Side-chain swaps in a minibinder against a DUF1508 protein

A loop tryptophan stood out in this site on the target, a DUF1508 domain-containing protein from Nocardioidaceae, because two helices of the starting 93-residue minibinder leaned against it. Arginines lay nearby, and farther along the site the target's strands offered a patch of aromatic and aliphatic side chains.

Target sequence: MKFFIETNLASKPAWWLLEDDNRVVAWAGRTYNSLAYADQAAHDFRVNADDPYYRVRSTTGGRWQWTAWRPEGIRVAVSGDWFTSEAGARAAARRVQQQACTAIGP

Starting binder sequence: SEEEEREEDQERALRVVAFQALLVAQEIPDPRLKAFVYRSAARVLDPALPFERQVRAAEAIREALRRNGGGGAPPVLLRNFERAYRQLVEVAQ

A model of the two together, with the target as the first chain:
């Protein structure tokens, strides 16, 4: 896994968490007002990835996603992928919770 | 509400497609195709466009890549873009 701070699309940066094959595992779920804010948010998520509550929900297309939330009710990450099952989404969320701290960058 | 959830799902799908298109474009040697993919990815995320026009921008990227044999981008990136595009089409229905 590796973090990537995207600055080339639109006016505002965001962070992305990628697999080694560049498949999107997670992204911030928002944009930031500066590169420095996006970088700090990615760092905070990386070092604290075990702390959030990871929620799984179905989407309108019969797919599943996960979102990660701090106790303050702040969403800090969103799955990059849609899953065909609740169990698949939950397994993907657990993997991020356990392994994102080992990701390269920032 | 179900409408708010649908709109959020559509917005996320647009953002994933645009990001995957950016990764593909970075690997395209031809500057004309590369520029087209970049500009079209920016349109996918343009909040001034109606959702259908944003989806058509994503479709335009897909068709341009298909006509150009992937534009020289690695197959894994092309598969990642195609998967993101299919997910966008699903939430557009």
């Amino acid at each position: 896994m590796k973090f990537f701070i995207e600055t080339n699309l639109a006016s505002k940066p965001a962070w992305w968490l990628l697999e080694d094959d560049n498949r999107v595992v997670a992204w911030a779920g928002r944009t930031y007002n500066s590169l420095a804010y996006a970088d700090q948010a990615a760092h905070d998520f990386r070092v604290n990835a075990d702390d959030p509550y990871y929620r799984v929900r179905s989407t309108t297309g019969g797919r599943w996603q996960w979102t990660a939330w701090r106790p303050e009710g702040i969403r800090v990450a969103v799955s990059g992928d849609w899953f065909t099952s609740e169990a698949g989404a939950r397994a993907a969320a657990r993997r991020v919770q356990q392994q994102a701290c080992t990701a390269i960058g920032p | 509400s179900e409408e708010e959830e649908r709109e959020e799902d559509q917005e996320r799908a647009l953002r994933v497609v645009a990001f995957q298109a950016l990764l593909v474009a970075q690997e395209i040697p031809d500057p004309r195709l590369k520029a087209f993919v970049y500009r079209s990815a920016a349109r996918v995320l343009d909040p001034a466009l109606p959702f259908e026009r944003q989806v058509r921008a994503a479709e335009a990227i897909r068709e341009a890549l298909r006509r150009n044999g992937g534009g020289g981008a690695p197959p894994v990136l092309l598969r990642n873009f195609e998967r993101a595009y299919r997910q966008l089409v699903e939430v557009a229905q």

Nothing was measured in a laboratory: every structure and every outcome here was a computed prediction. Each variant was built from and compared with the template, meaning the best design up to that point, and all swaps were in the binder.

The first swap was Q87E, in helix 4, where the glutamine hydrogen-bonded to the target's D81 and W82 and rested against that tryptophan. The variant ranked far lower than the starting design. It could not be placed on the target with confidence, but a negative charge beside D81, together with the loss of a hydrogen-bond donor, was a plausible cause.

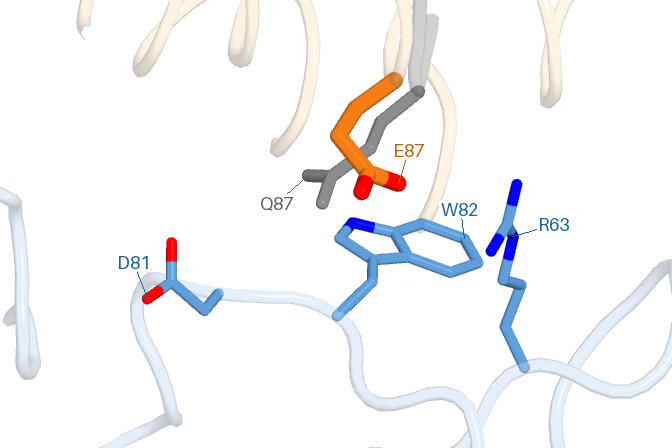
Q87E is shown with the old side chain in gray, the new one in orange, and target residues R63, D81 and W82 in blue. These views use one predicted model apiece and draw its polar contacts as dashes; the discussion ignores those that don't recur across predictions.

L22Y replaced a helix 1 leucine that lay against the target's loop residues E6, N8 and L9. Predicted affinity increased sharply, and this variant became the template. The tyrosine kept those neighbors, reached the target's F4 and hydrogen-bonded to N8, suggesting that a ring with a polar tip suited this partly polar surface. Elsewhere, the binder's E5 gained a salt bridge to target R57.

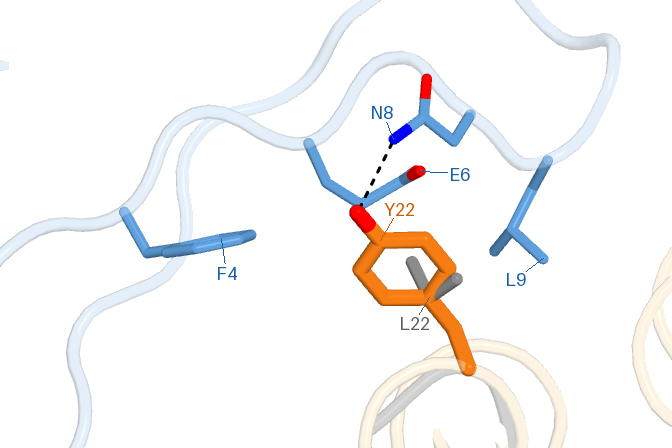
L22Y is shown with target residues F4, E6, N8 and L9.

D9E lengthened a helix 1 aspartate that formed a salt bridge with target R57 and a hydrogen bond with Q65. It scored below the template. The glutamate engaged target T59, W82 and R63 instead, while the binder's E90 lost its own bridge to R63. The extra methylene apparently carried the charge away from one arginine to another that already had a partner.

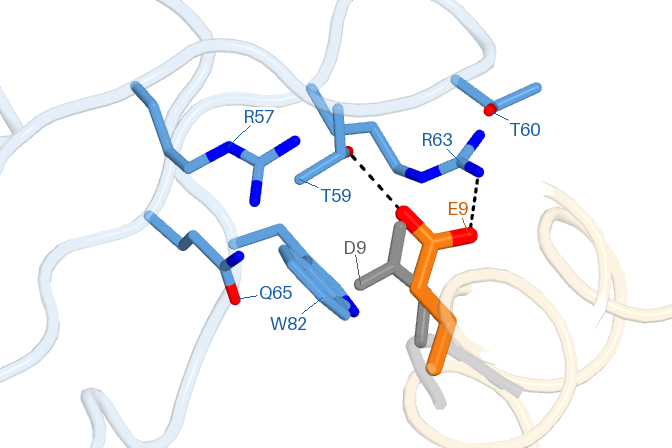
D9E appears among target residues R57, T59, T60, R63, Q65 and W82.

R15H, also in helix 1, changed an arginine that hydrogen-bonded to target S11 and lay on W27. This variant ranked higher and was carried forward. The histidine gave up the hydrogen bond but stayed on W27, where the binder's V16 now joined it. A compact ring may have let the helix settle more comfortably against the tryptophan.

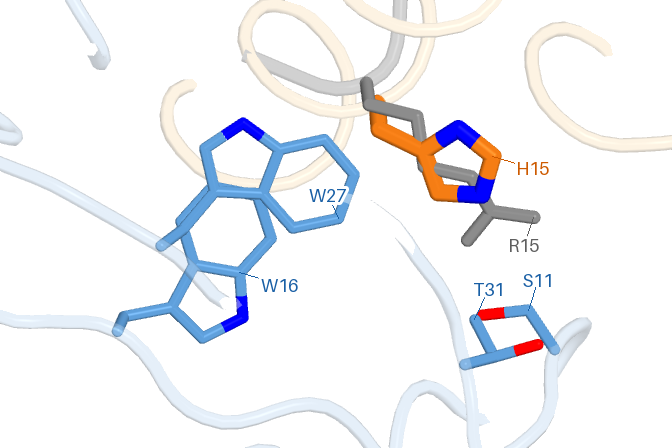
R15H is drawn with target residues S11, W16, W27 and T31.

D9E was then made in the new template, where the aspartate still bonded to target R57 and Q65 and also touched W82. Predicted affinity decreased steeply. Again the glutamate moved to T59 and R63, and the binder's V16 came off target W27. Side-chain length seemed to matter here even with the charge conserved.

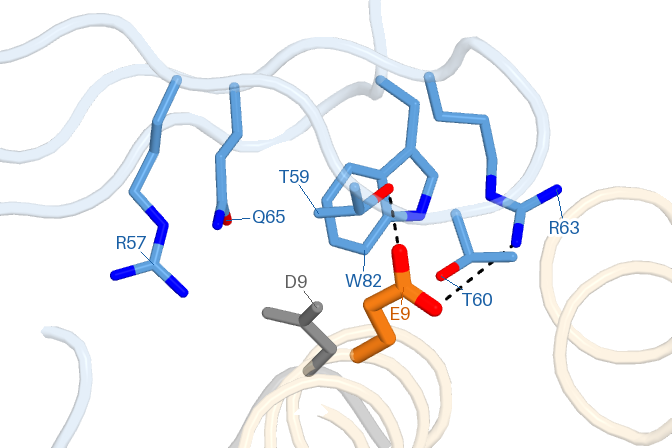
D9E is shown beside target residues R57, T59, T60, R63, Q65 and W82.

F19G removed a helix 1 phenylalanine that sat among the target's F4, E6, W16, L18 and V24. The variant scored far below the template. Glycine only grazed F4 and W16, and the binder's R12 lost contact with target W27. This template probably depended on the ring to cover the largely hydrophobic patch.

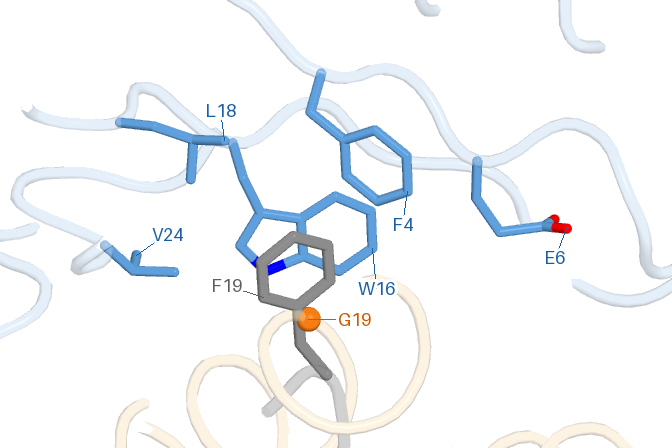
F19G is shown with target residues F4, E6, W16, L18 and V24.

Y22E/N80E/Q87S altered helices 1 and 4 together. In the template, Y22 touched target E6, N80 hydrogen-bonded to the backbone of target D21, and Q87 lay on target W82 and bonded to its backbone. The combination ranked far lower. E22 ended up near the target's acidic E6 and E80 near its acidic D21, while the short S87 hardly reached W82. Charge repulsion and lost packing could both have contributed, but no single swap could be blamed.

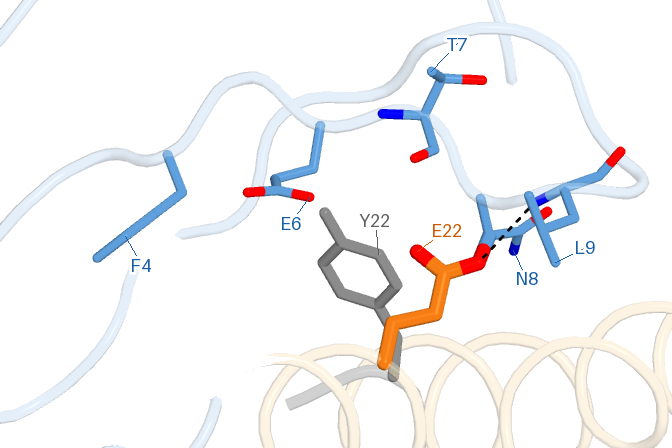
The Y22E swap is drawn with target residues F4, E6, T7, N8 and L9.

F19D put an aspartate where the phenylalanine met target F4, E6, W16, L18 and V24. A large decrease in predicted affinity followed, and no reliable arrangement of the complex emerged. Burying a carboxylate among hydrophobic groups is costly, and the target's nearby E6 likely added repulsion.

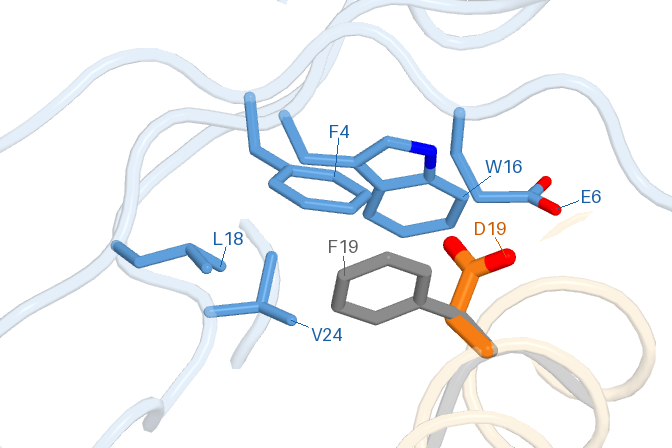
F19D is laid onto the earlier design's pose, with target residues F4, E6, W16, L18 and V24.

F19M exchanged the same ring, on the same patch, for a methionine. The variant ranked about level with the template, which was retained. Methionine still touched target F4, W16 and V24, so a flexible hydrophobic chain appeared able to stand in for the ring.

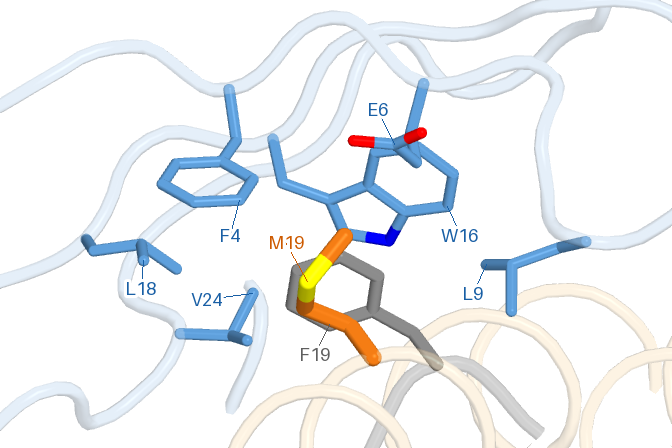
F19M appears with target residues F4, E6, L9, W16, L18 and V24.

Q26R/A42D/V91A spanned three helices. Q26 in helix 1 had no stable partner, A42 in helix 2 touched target A10, and V91 in helix 4 touched target W82. The variant scored above the template and replaced it, bringing all three swaps along. R26 formed a salt bridge with target E6, D42 merely brushed target L9, and A91 stayed on W82. The binder's L23, Y38 and L45 also gained contacts with target F4, N8 and K12, respectively. The salt bridge was an attractive explanation, although this variant did not isolate it.

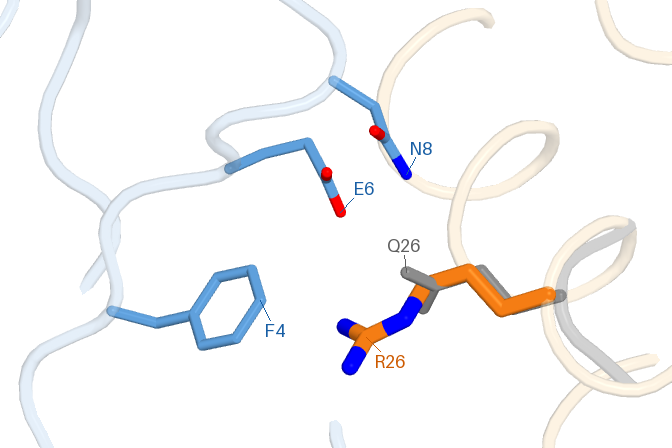
The Q26R swap is shown with target residues F4, E6 and N8.

R26F traded that arginine, paired with target E6, for an aromatic ring. Predicted affinity decreased greatly. The phenylalanine found no lasting contact, and the binder's Y22 and L23 came away from target E6 and F4, respectively. The charge pair may therefore have steadied the packing around it.

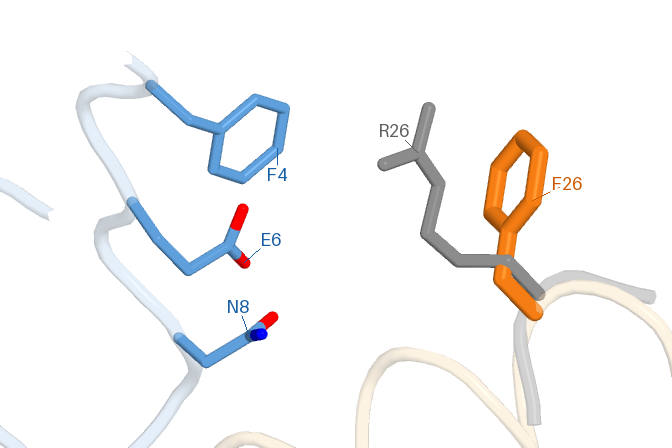
R26F is drawn with target residues F4, E6 and N8.

R53E reversed a charge in helix 3, at a position with no consistent target contact. The ranking was essentially unchanged and the template stayed. The glutamate did not engage the target either, which presumably made its charge unimportant to the interface.

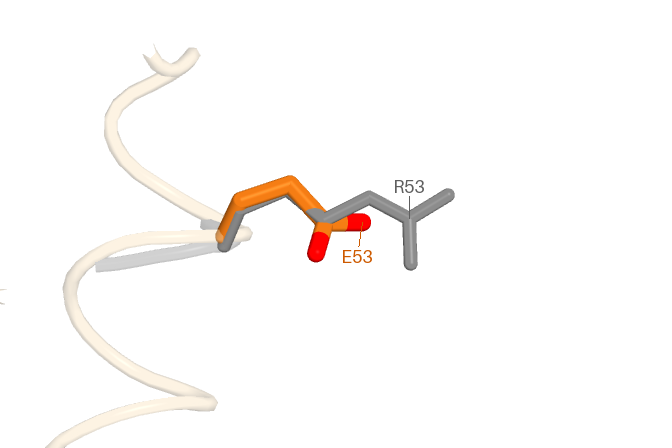
R53E is shown with no target residue close enough to draw.

A60S added a hydroxyl to another helix 3 residue that lay away from the target. It scored about the same and was not kept. Serine likewise remained outside the interface, the likely reason it mattered so little.

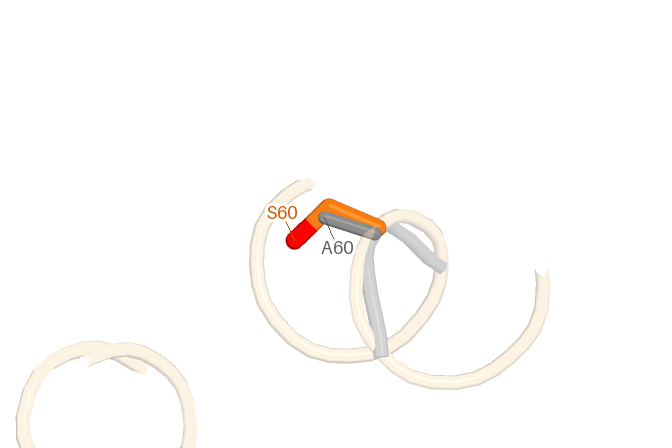
A60S is shown without target residues, none being near enough to include.

F19G was next made in the template carrying R26, where the phenylalanine still contacted target F4, E6, W16, L18 and V24. This time predicted affinity hardly moved, and the template was retained. Glycine again only skimmed F4 and W16, so the local contacts did not explain the difference. Perhaps the contacts gained with Q26R/A42D/V91A had made the interface less dependent on this ring. The effect of a swap can change with the sequence around it.

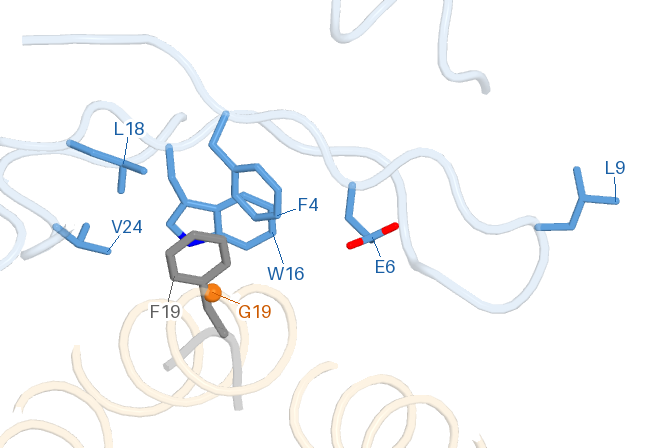
F19G appears with target residues F4, E6, L9, W16, L18 and V24.

E8R reversed the charge of a helix 1 glutamate that made only glancing contact with target R75. The variant ranked lower. The arginine had no regular partner, and the contacts offered little explanation, though added positive charge may have been unwelcome near the target's R57 and R75.

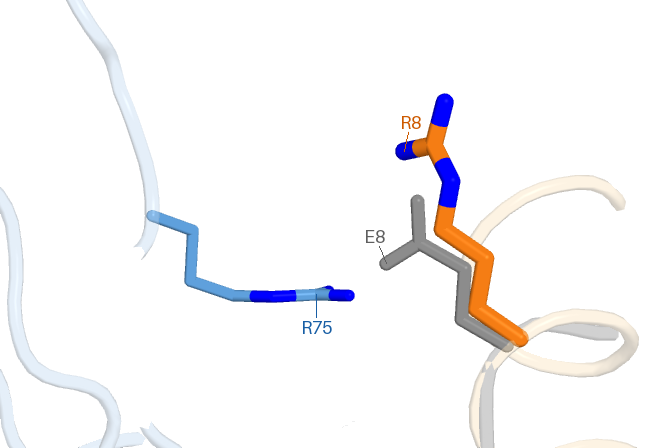
E8R is drawn with target residue R75.

Q20G removed a helix 1 glutamine that hydrogen-bonded to the backbone of target N22. It scored far below the template. That bond vanished, as did the contacts of binder V16, L23 and Y38 with target W27, N22 and N8, respectively. The glutamine probably helped position the helix against the loop, and glycine's poor helix propensity may have compounded the loss.

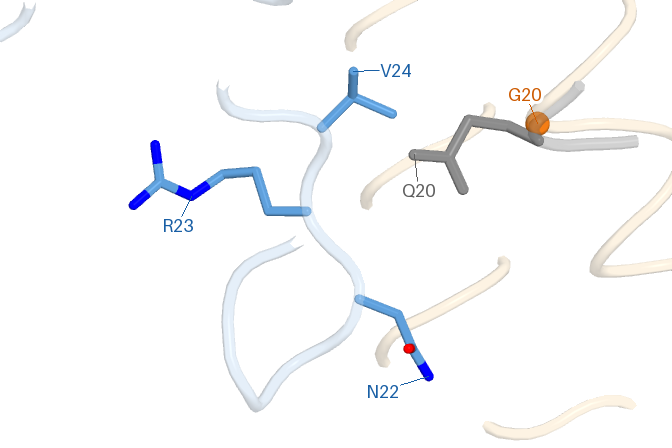
Q20G is shown with target residues N22, R23 and V24.

F19I placed a beta-branched side chain where the ring touched target F4, E6, W16, L18 and V24. Predicted affinity decreased. Isoleucine held on to only F4 and W16. Since glycine had been tolerated in this same template, lost contact alone could not account for the result, and an awkward fit of the branched shape seemed more likely.

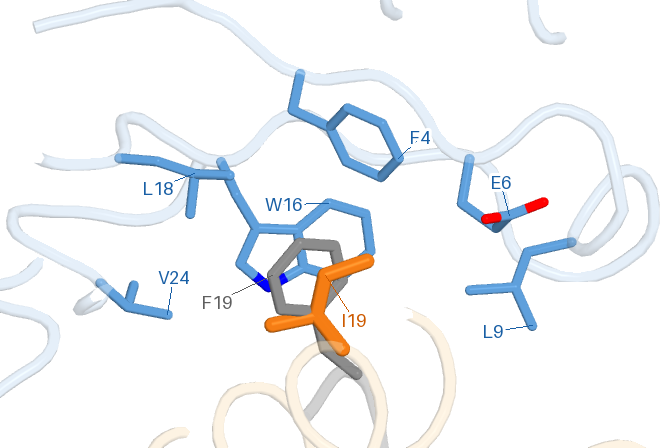
F19I is drawn with target residues F4, E6, L9, W16, L18 and V24.

R26Y substituted tyrosine for the arginine that bridged to target E6. The variant ranked far lower. Like phenylalanine, tyrosine made no persistent contact, and the binder's Y22 and L23 again left target E6 and F4, while its Y38 lost the bond to target N8. A hydroxyl on a ring apparently could not replace the positive charge.

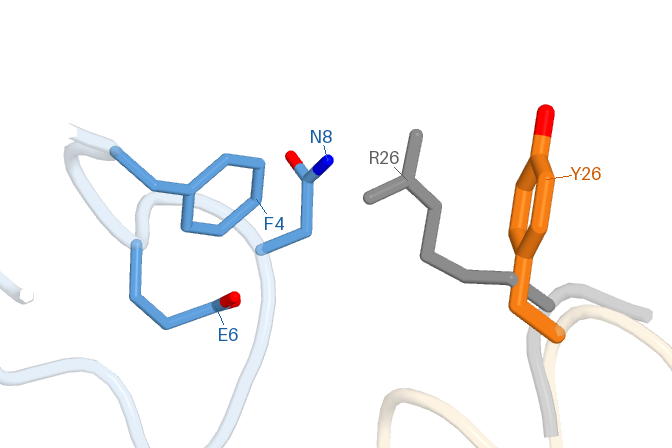
R26Y appears with target residues F4, E6 and N8.

The best design overall carried R15H/L22Y/Q26R/A42D/V91A. It ranked far higher than the starting binder, and its interface was predicted with confidence.

Final binder sequence: SEEEEREEDQERALHVVAFQAYLVAREIPDPRLKAFVYRSADRVLDPALPFERQVRAAEAIREALRRNGGGGAPPVLLRNFERAYRQLVEAAQ

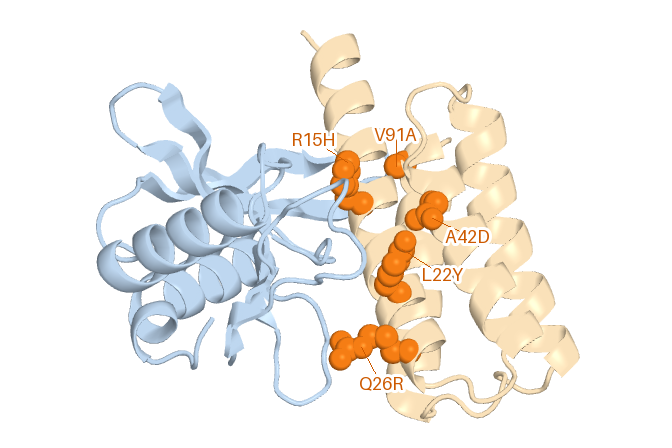
The whole final complex is shown with the target in pale blue, the binder in pale orange, and the side chains that differ from the start as orange spheres.

Against this target, the predictions favored an interface carried mainly by binder helix 1, with support from helix 4. Along helix 1 they preferred a short aspartate at position 9 for target R57 and Q65, histidine over arginine at 15 against target W27, and glutamine at 20 for the backbone of target N22. They also favored tyrosine at 22 on the target's E6, N8 and L9, and arginine at 26 to pair with E6. Position 19 suited phenylalanine or methionine over the hydrophobic patch, with glycine tolerated only in the best template. On helix 4, glutamine at 87 was favored beside target D81 and W82, whereas the two helix 3 swaps made little difference.

The predictions argued against acids facing the hydrophobic patch or the target's own acidic residues, and against arginine at binder position 8 near its basic ones. They also disfavored a longer acid at 9, isoleucine at 19, glycine at 20 and aromatic rings at 26.